The target is acylphosphatase.

Target sequence: MSESPHDHAGDPVRLSAWVHGHVQGVGFRWWTRSRALESGLTGYARNAPDGRVHVIAEGPRERCERLLELLRSGTTPGRVSLVVESWEPARGDLTGFEER

Starting minibinder sequence: SDEQLEAGRKILRVFRRLFRRFRRRNPDPAAQRALLQVFARQFNAYVKANVSPEDREEAEEALHEFLDEALELID

All structures and binding changes described here were predicted by computer, and none was measured in the lab.

## Round 1: Arg33 and Leu71

With lysine in place of Arg33 and glutamate in place of Leu71, the binder was predicted to bind worse than the starting design, which remained the parent. Leu71 had rested against the target's His20, Ser81 and Leu82, while Arg33 only grazed that patch. The variant could not be placed reliably, but a charge probably suited this site less than leucine did.

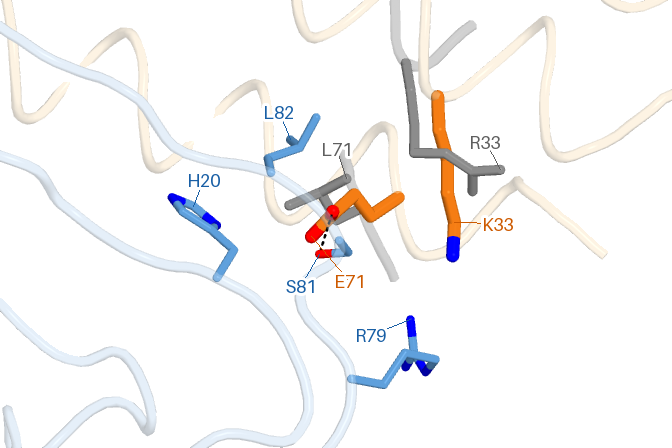
Glutamate in place of Leu71 and lysine in place of Arg33, with old side chains gray, new ones orange, and target His20, Arg79, Ser81 and Leu82 blue. Dashes in these pictures mark polar contacts in a single prediction; only those that persist from model to model count as bonds in the text.

## Round 2: Ala40 and Glu61

Arginine in place of Ala40 and aspartate in place of Glu61 lowered computed binding. Ala40 had sat against target Val84, and Glu61 had formed a salt bridge with target Arg52. The new pose was uncertain; arginine may have been too bulky, or aspartate too short.

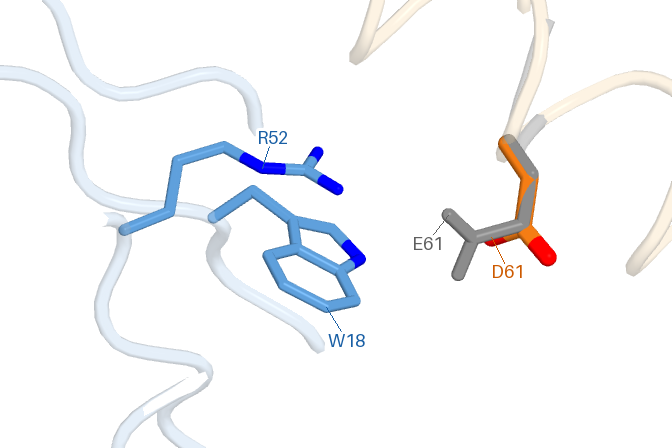
Aspartate in place of Glu61, overlaid on the parent's pose near target Trp18 and Arg52.

## Round 3: Ser1 and Ala62

A variant with methionine in place of Ser1 and leucine in place of Ala62 was predicted to bind better and became the parent. Neither position touched the target consistently, before or after, and binder His64 lost its hydrogen bond to target His20. The contacts did not explain the gain.

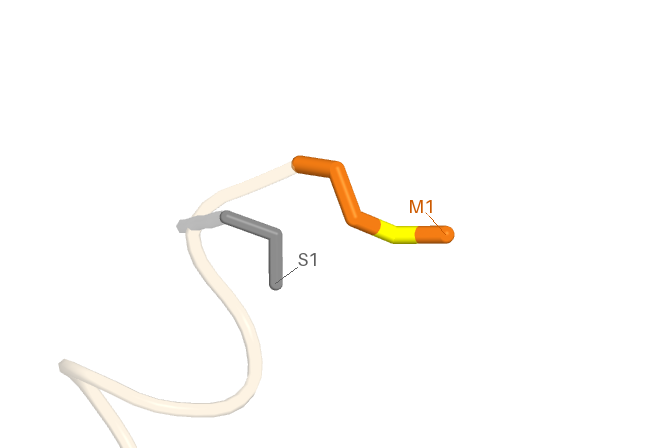
Methionine in place of Ser1, with the old binder overlaid on the new pose and no target residue nearby.

## Round 4: Leu62 and Leu73

With isoleucine in place of Leu62 and phenylalanine in place of Leu73, computed binding went down. Both helix 3 positions lacked stable target contacts, so the effect was probably indirect. Binder Asp75 gained a hydrogen bond to target Ser81, while binder Gln37 lost its packing against target Leu82.

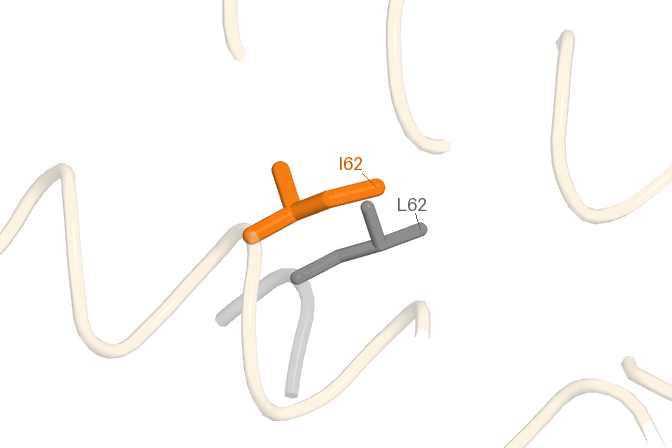
Isoleucine in place of Leu62, with no target residue close enough to show.

## Round 5: Arg21, Glu60 and Asp68

Glutamate in place of Arg21, methionine in place of Glu60 and asparagine in place of Asp68 raised computed binding, and all were carried forward. Of these positions, only 68 engaged the target. Aspartate had hydrogen-bonded to target His20; asparagine kept that bond and added one to target Asp50. A neutral amide can donate to a carboxylate that aspartate would repel, a plausible explanation, although this substitution was never tested alone.

Elsewhere, binder Asn44 gained a hydrogen bond to the backbone of target Glu85. The binder's Glu61 and His64 also recovered their respective salt bridge and hydrogen bond with target Arg52 and His20.

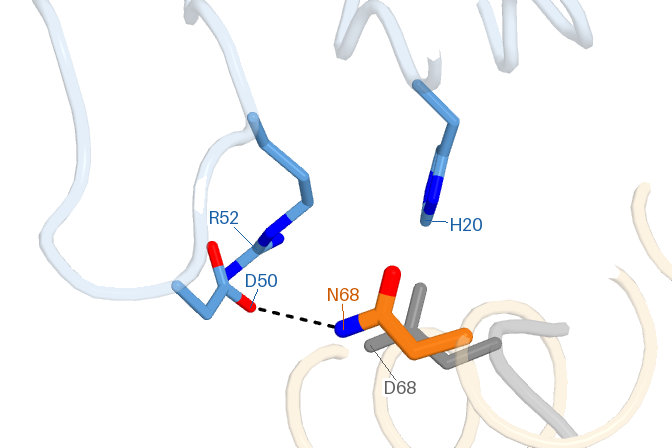
Asparagine in place of Asp68, beside target His20, Asp50 and Arg52.

## Round 6: Asn44 and Asp55

With valine in place of Asn44 and leucine in place of Asp55, computed binding went up, giving a new parent. Position 44 traded its hydrogen bond to the target's Glu85 backbone for glancing contact with target Val84, Glu85 and Ser86. Position 55 had no lasting contact either way. The hydrogen bond thus seemed dispensable, but the source of the gain was unclear.

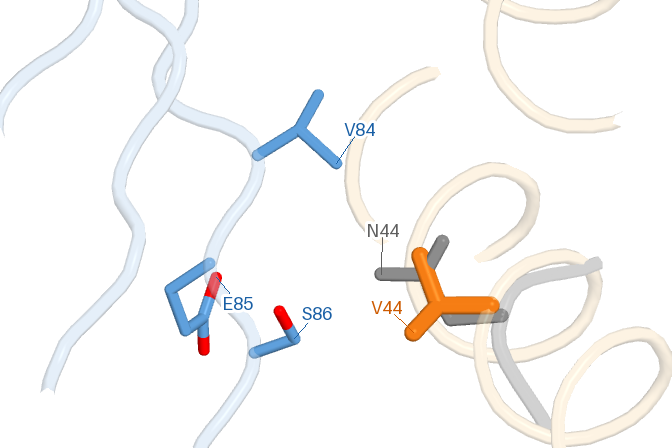
Valine in place of Asn44, next to target Val84, Glu85 and Ser86.

## Round 7: Leu67

Tyrosine in place of Leu67 gave a design predicted to bind far worse, and it was dropped. Leu67, on helix 3, had nestled against target His20 and Leu82. No dependable pose emerged, but the larger, rigid ring probably could not fit the space that leucine filled.

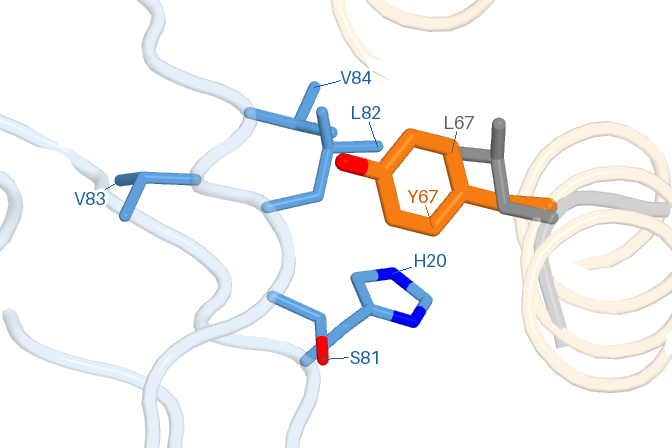
Tyrosine in place of Leu67, overlaid on the parent's pose by target His20, Ser81, Leu82, Val83 and Val84.

## Round 8: Phe15

Tyrosine in place of Phe15 raised computed binding, and this variant became the parent. Neither ring at this helix 1 position held a contact with the target, although binder Asp75 gained a hydrogen bond to target Ser81. The added hydroxyl may have subtly adjusted the helical bundle. That same bond had accompanied a decline in round 4, so it was no guarantee of improvement.

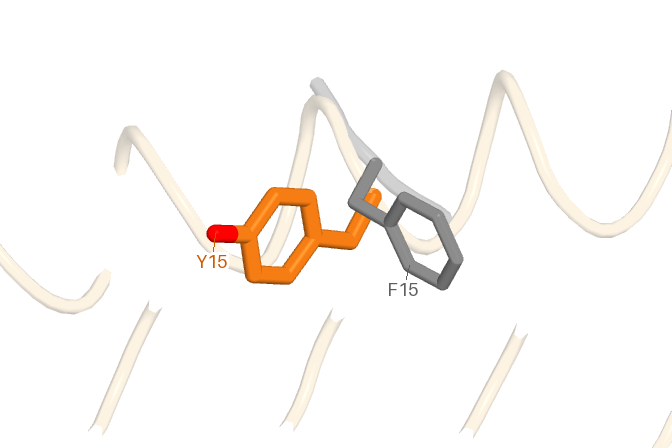
Tyrosine in place of Phe15, with no target residue in range.

## Round 9: Arg41, Lys48 and His64

With tryptophan in place of Arg41, valine in place of Lys48 and phenylalanine in place of His64, computed binding fell sharply. Arg41 had formed a salt bridge with target Glu85, and Lys48 a hydrogen bond to the backbone of target Trp87. His64 had lain among target Trp18, His20, Arg52 and Val84, hydrogen-bonding to His20. The pose became uncertain, and losing any of these polar interactions could have been responsible.

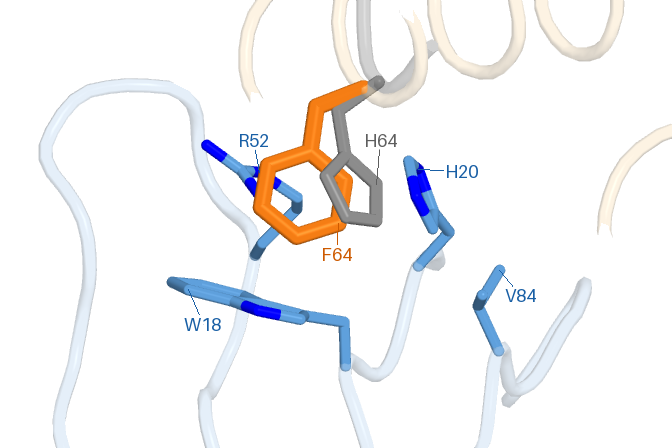
Phenylalanine in place of His64, overlaid on the parent's pose among target Trp18, His20, Arg52 and Val84.

## Round 10: Arg41, Leu67 and Asn68

A design with leucine in place of Arg41, isoleucine in place of Leu67 and lysine in place of Asn68 was predicted to bind much worse. It had no trustworthy pose. Leucine could not preserve the salt bridge to target Glu85, and isoleucine's different branching may have fitted poorly against target His20 and Leu82. Lysine, though opposite in charge to target Asp50, may have failed to span that residue and His20 as asparagine had.

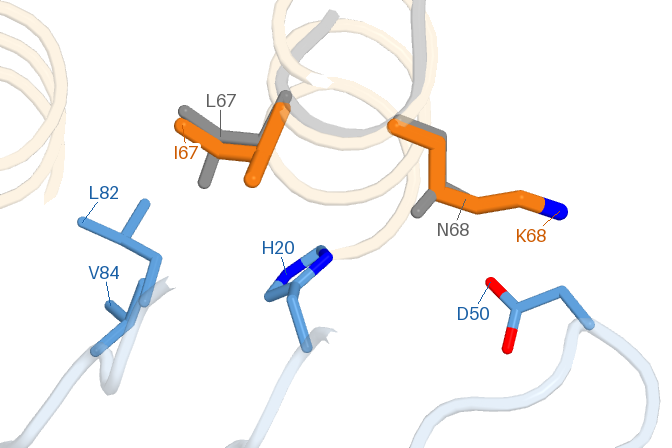
Isoleucine in place of Leu67 and lysine in place of Asn68, overlaid on the parent's pose near target His20, Asp50, Leu82 and Val84.

## Round 11: His64, Asn68 and Asp75

Asparagine in place of His64, glutamate in place of Asn68 and glutamine in place of Asp75 sent computed binding far down. The smaller Asn64 touched and hydrogen-bonded to target Arg52, but lost target Trp18, His20 and Val84. Glu68 leaned on and bonded to target His20, but gave up the bond to target Asp50, which it would tend to repel.

Gln75 kept neither aspartate's salt bridge to target Arg79 nor its hydrogen bond to target Ser81. New packing between binder Val44 and target Ser86 apparently could not offset these combined losses.

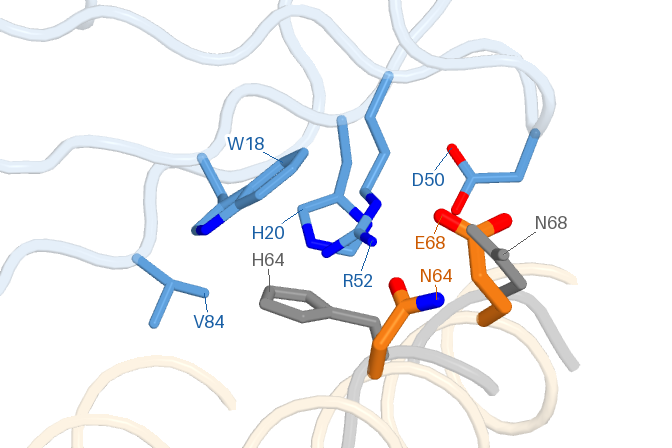
Asparagine in place of His64 and glutamate in place of Asn68, with target Trp18, His20, Asp50, Arg52 and Val84.

## Round 12: His64 and Asn68

With phenylalanine in place of His64 and leucine in place of Asn68, the binder was predicted to bind far worse. Both original residues had hydrogen-bonded to target His20, and Asn68 also to target Asp50. Neither new side chain could do so. Although the pose was unresolved, the result suggested that this patch needed polar partners as well as packing.

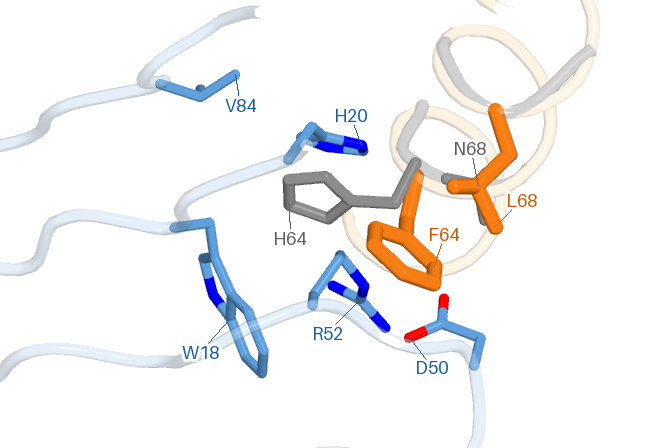
Phenylalanine in place of His64 and leucine in place of Asn68, overlaid on the parent's pose by target Trp18, His20, Asp50, Arg52 and Val84.

## Round 13: Leu67

Proline in place of Leu67 caused a large drop in computed binding. The variant could not be positioned with confidence. Proline lacks the backbone hydrogen that a helix relies on, so it probably distorted helix 3 besides removing leucine's fit against target His20 and Leu82.

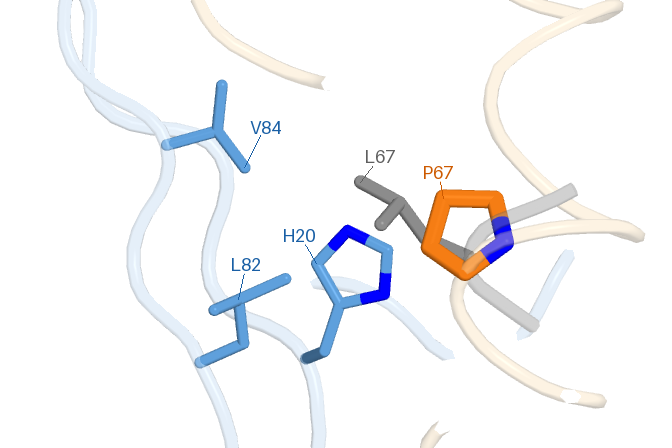
Proline in place of Leu67, near target His20, Leu82 and Val84.

## Round 14: Leu36 and Arg41

With valine in place of both Leu36 and Arg41 on helix 2, computed binding went down steeply. Leu36 had only brushed target Leu82, whereas Arg41 had paired with target Glu85 despite the like charge of nearby target Arg72. Losing that salt bridge was a plausible cause, though the pose was uncertain and valine also tends to weaken helices.

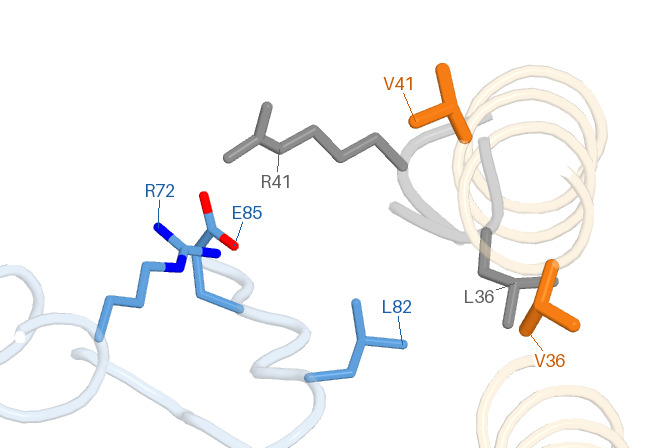
Valine in place of both Arg41 and Leu36, with target Arg72, Leu82 and Glu85.

## Round 15: Leu18 and Asn26

Aspartate in place of Leu18 and glutamate in place of Asn26 produced a variant predicted to bind worse. Neither position had a persistent target contact in either design, so the interface offered no explanation. A charge replacing leucine in helix 1 may have unsettled the binder's fold.

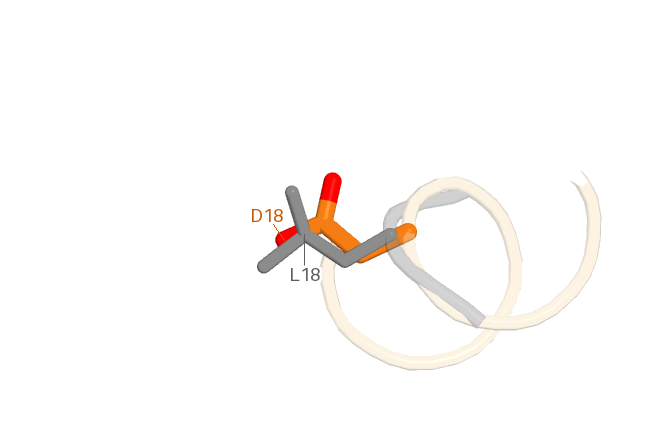
Aspartate in place of Leu18, with no target residue near enough to draw.

## Round 16: Arg41 and Leu67

With leucine in place of Arg41 and methionine in place of Leu67, computed binding fell far below the parent's. No reliable pose was found. Leucine could not pair with target Glu85, and flexible methionine may have sat less snugly against target His20 and Leu82, but the two effects could not be separated.

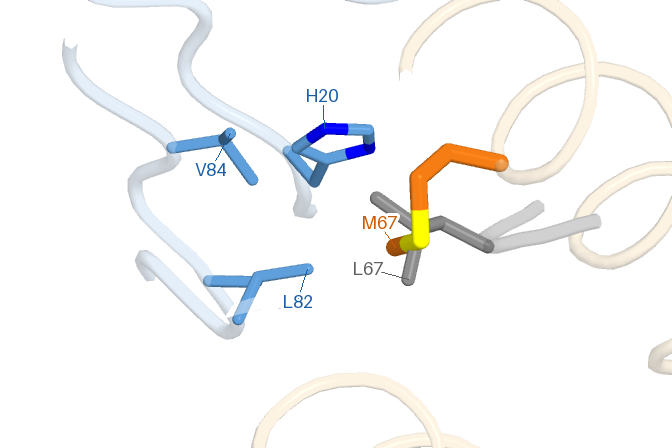
Methionine in place of Leu67, beside target His20, Leu82 and Val84.

## The best design and what the predictions favored

The round 8 design was best overall and was predicted to bind far better than the start. It carried Met1, Tyr15, Glu21, Val44, Leu55, Met60, Leu62 and Asn68.

Final sequence: MDEQLEAGRKILRVYRRLFREFRRRNPDPAAQRALLQVFARQFVAYVKANVSPELREEAMELLHEFLNEALELID

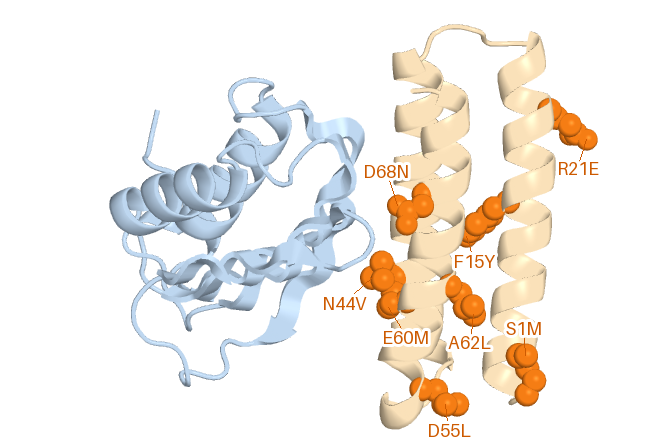
The whole final complex, with the target pale blue, the binder pale orange and side chains that differ from the start as orange spheres.

The predictions favored a compact nonpolar center flanked by polar partners. In the confidently modelled final interface, binder Leu67 and Leu71 covered target His20 and Leu82, and the binder's small Ala40 met target Val84. On helix 3, His64 supplied a hydrogen-bonding ring among target Trp18, His20, Arg52 and Val84. Neutral Asn68 linked target His20 and Asp50, and acidic Glu61 paired with target Arg52. The binder's terminal Asp75 held target Arg79 and Ser81.

On helix 2, positive Arg41 paired with target Glu85, and Arg33 lay against target Ser81. Binder Gln37 and Lys48 hydrogen-bonded to the target backbone at Val83 and Trp87 respectively, with Gln37 also engaging target Arg72 and Leu82.

The clearest things to avoid were tyrosine and proline at binder position 67, each tested alone. Every variant replacing Arg41, His64 or Asn68 was also predicted to bind far worse, though always with other substitutions present. Changes away from the interface moved computed binding in both directions. Overall, the predictions favored keeping leucine at 67 and 71, arginine at 41, histidine at 64 and asparagine at 68.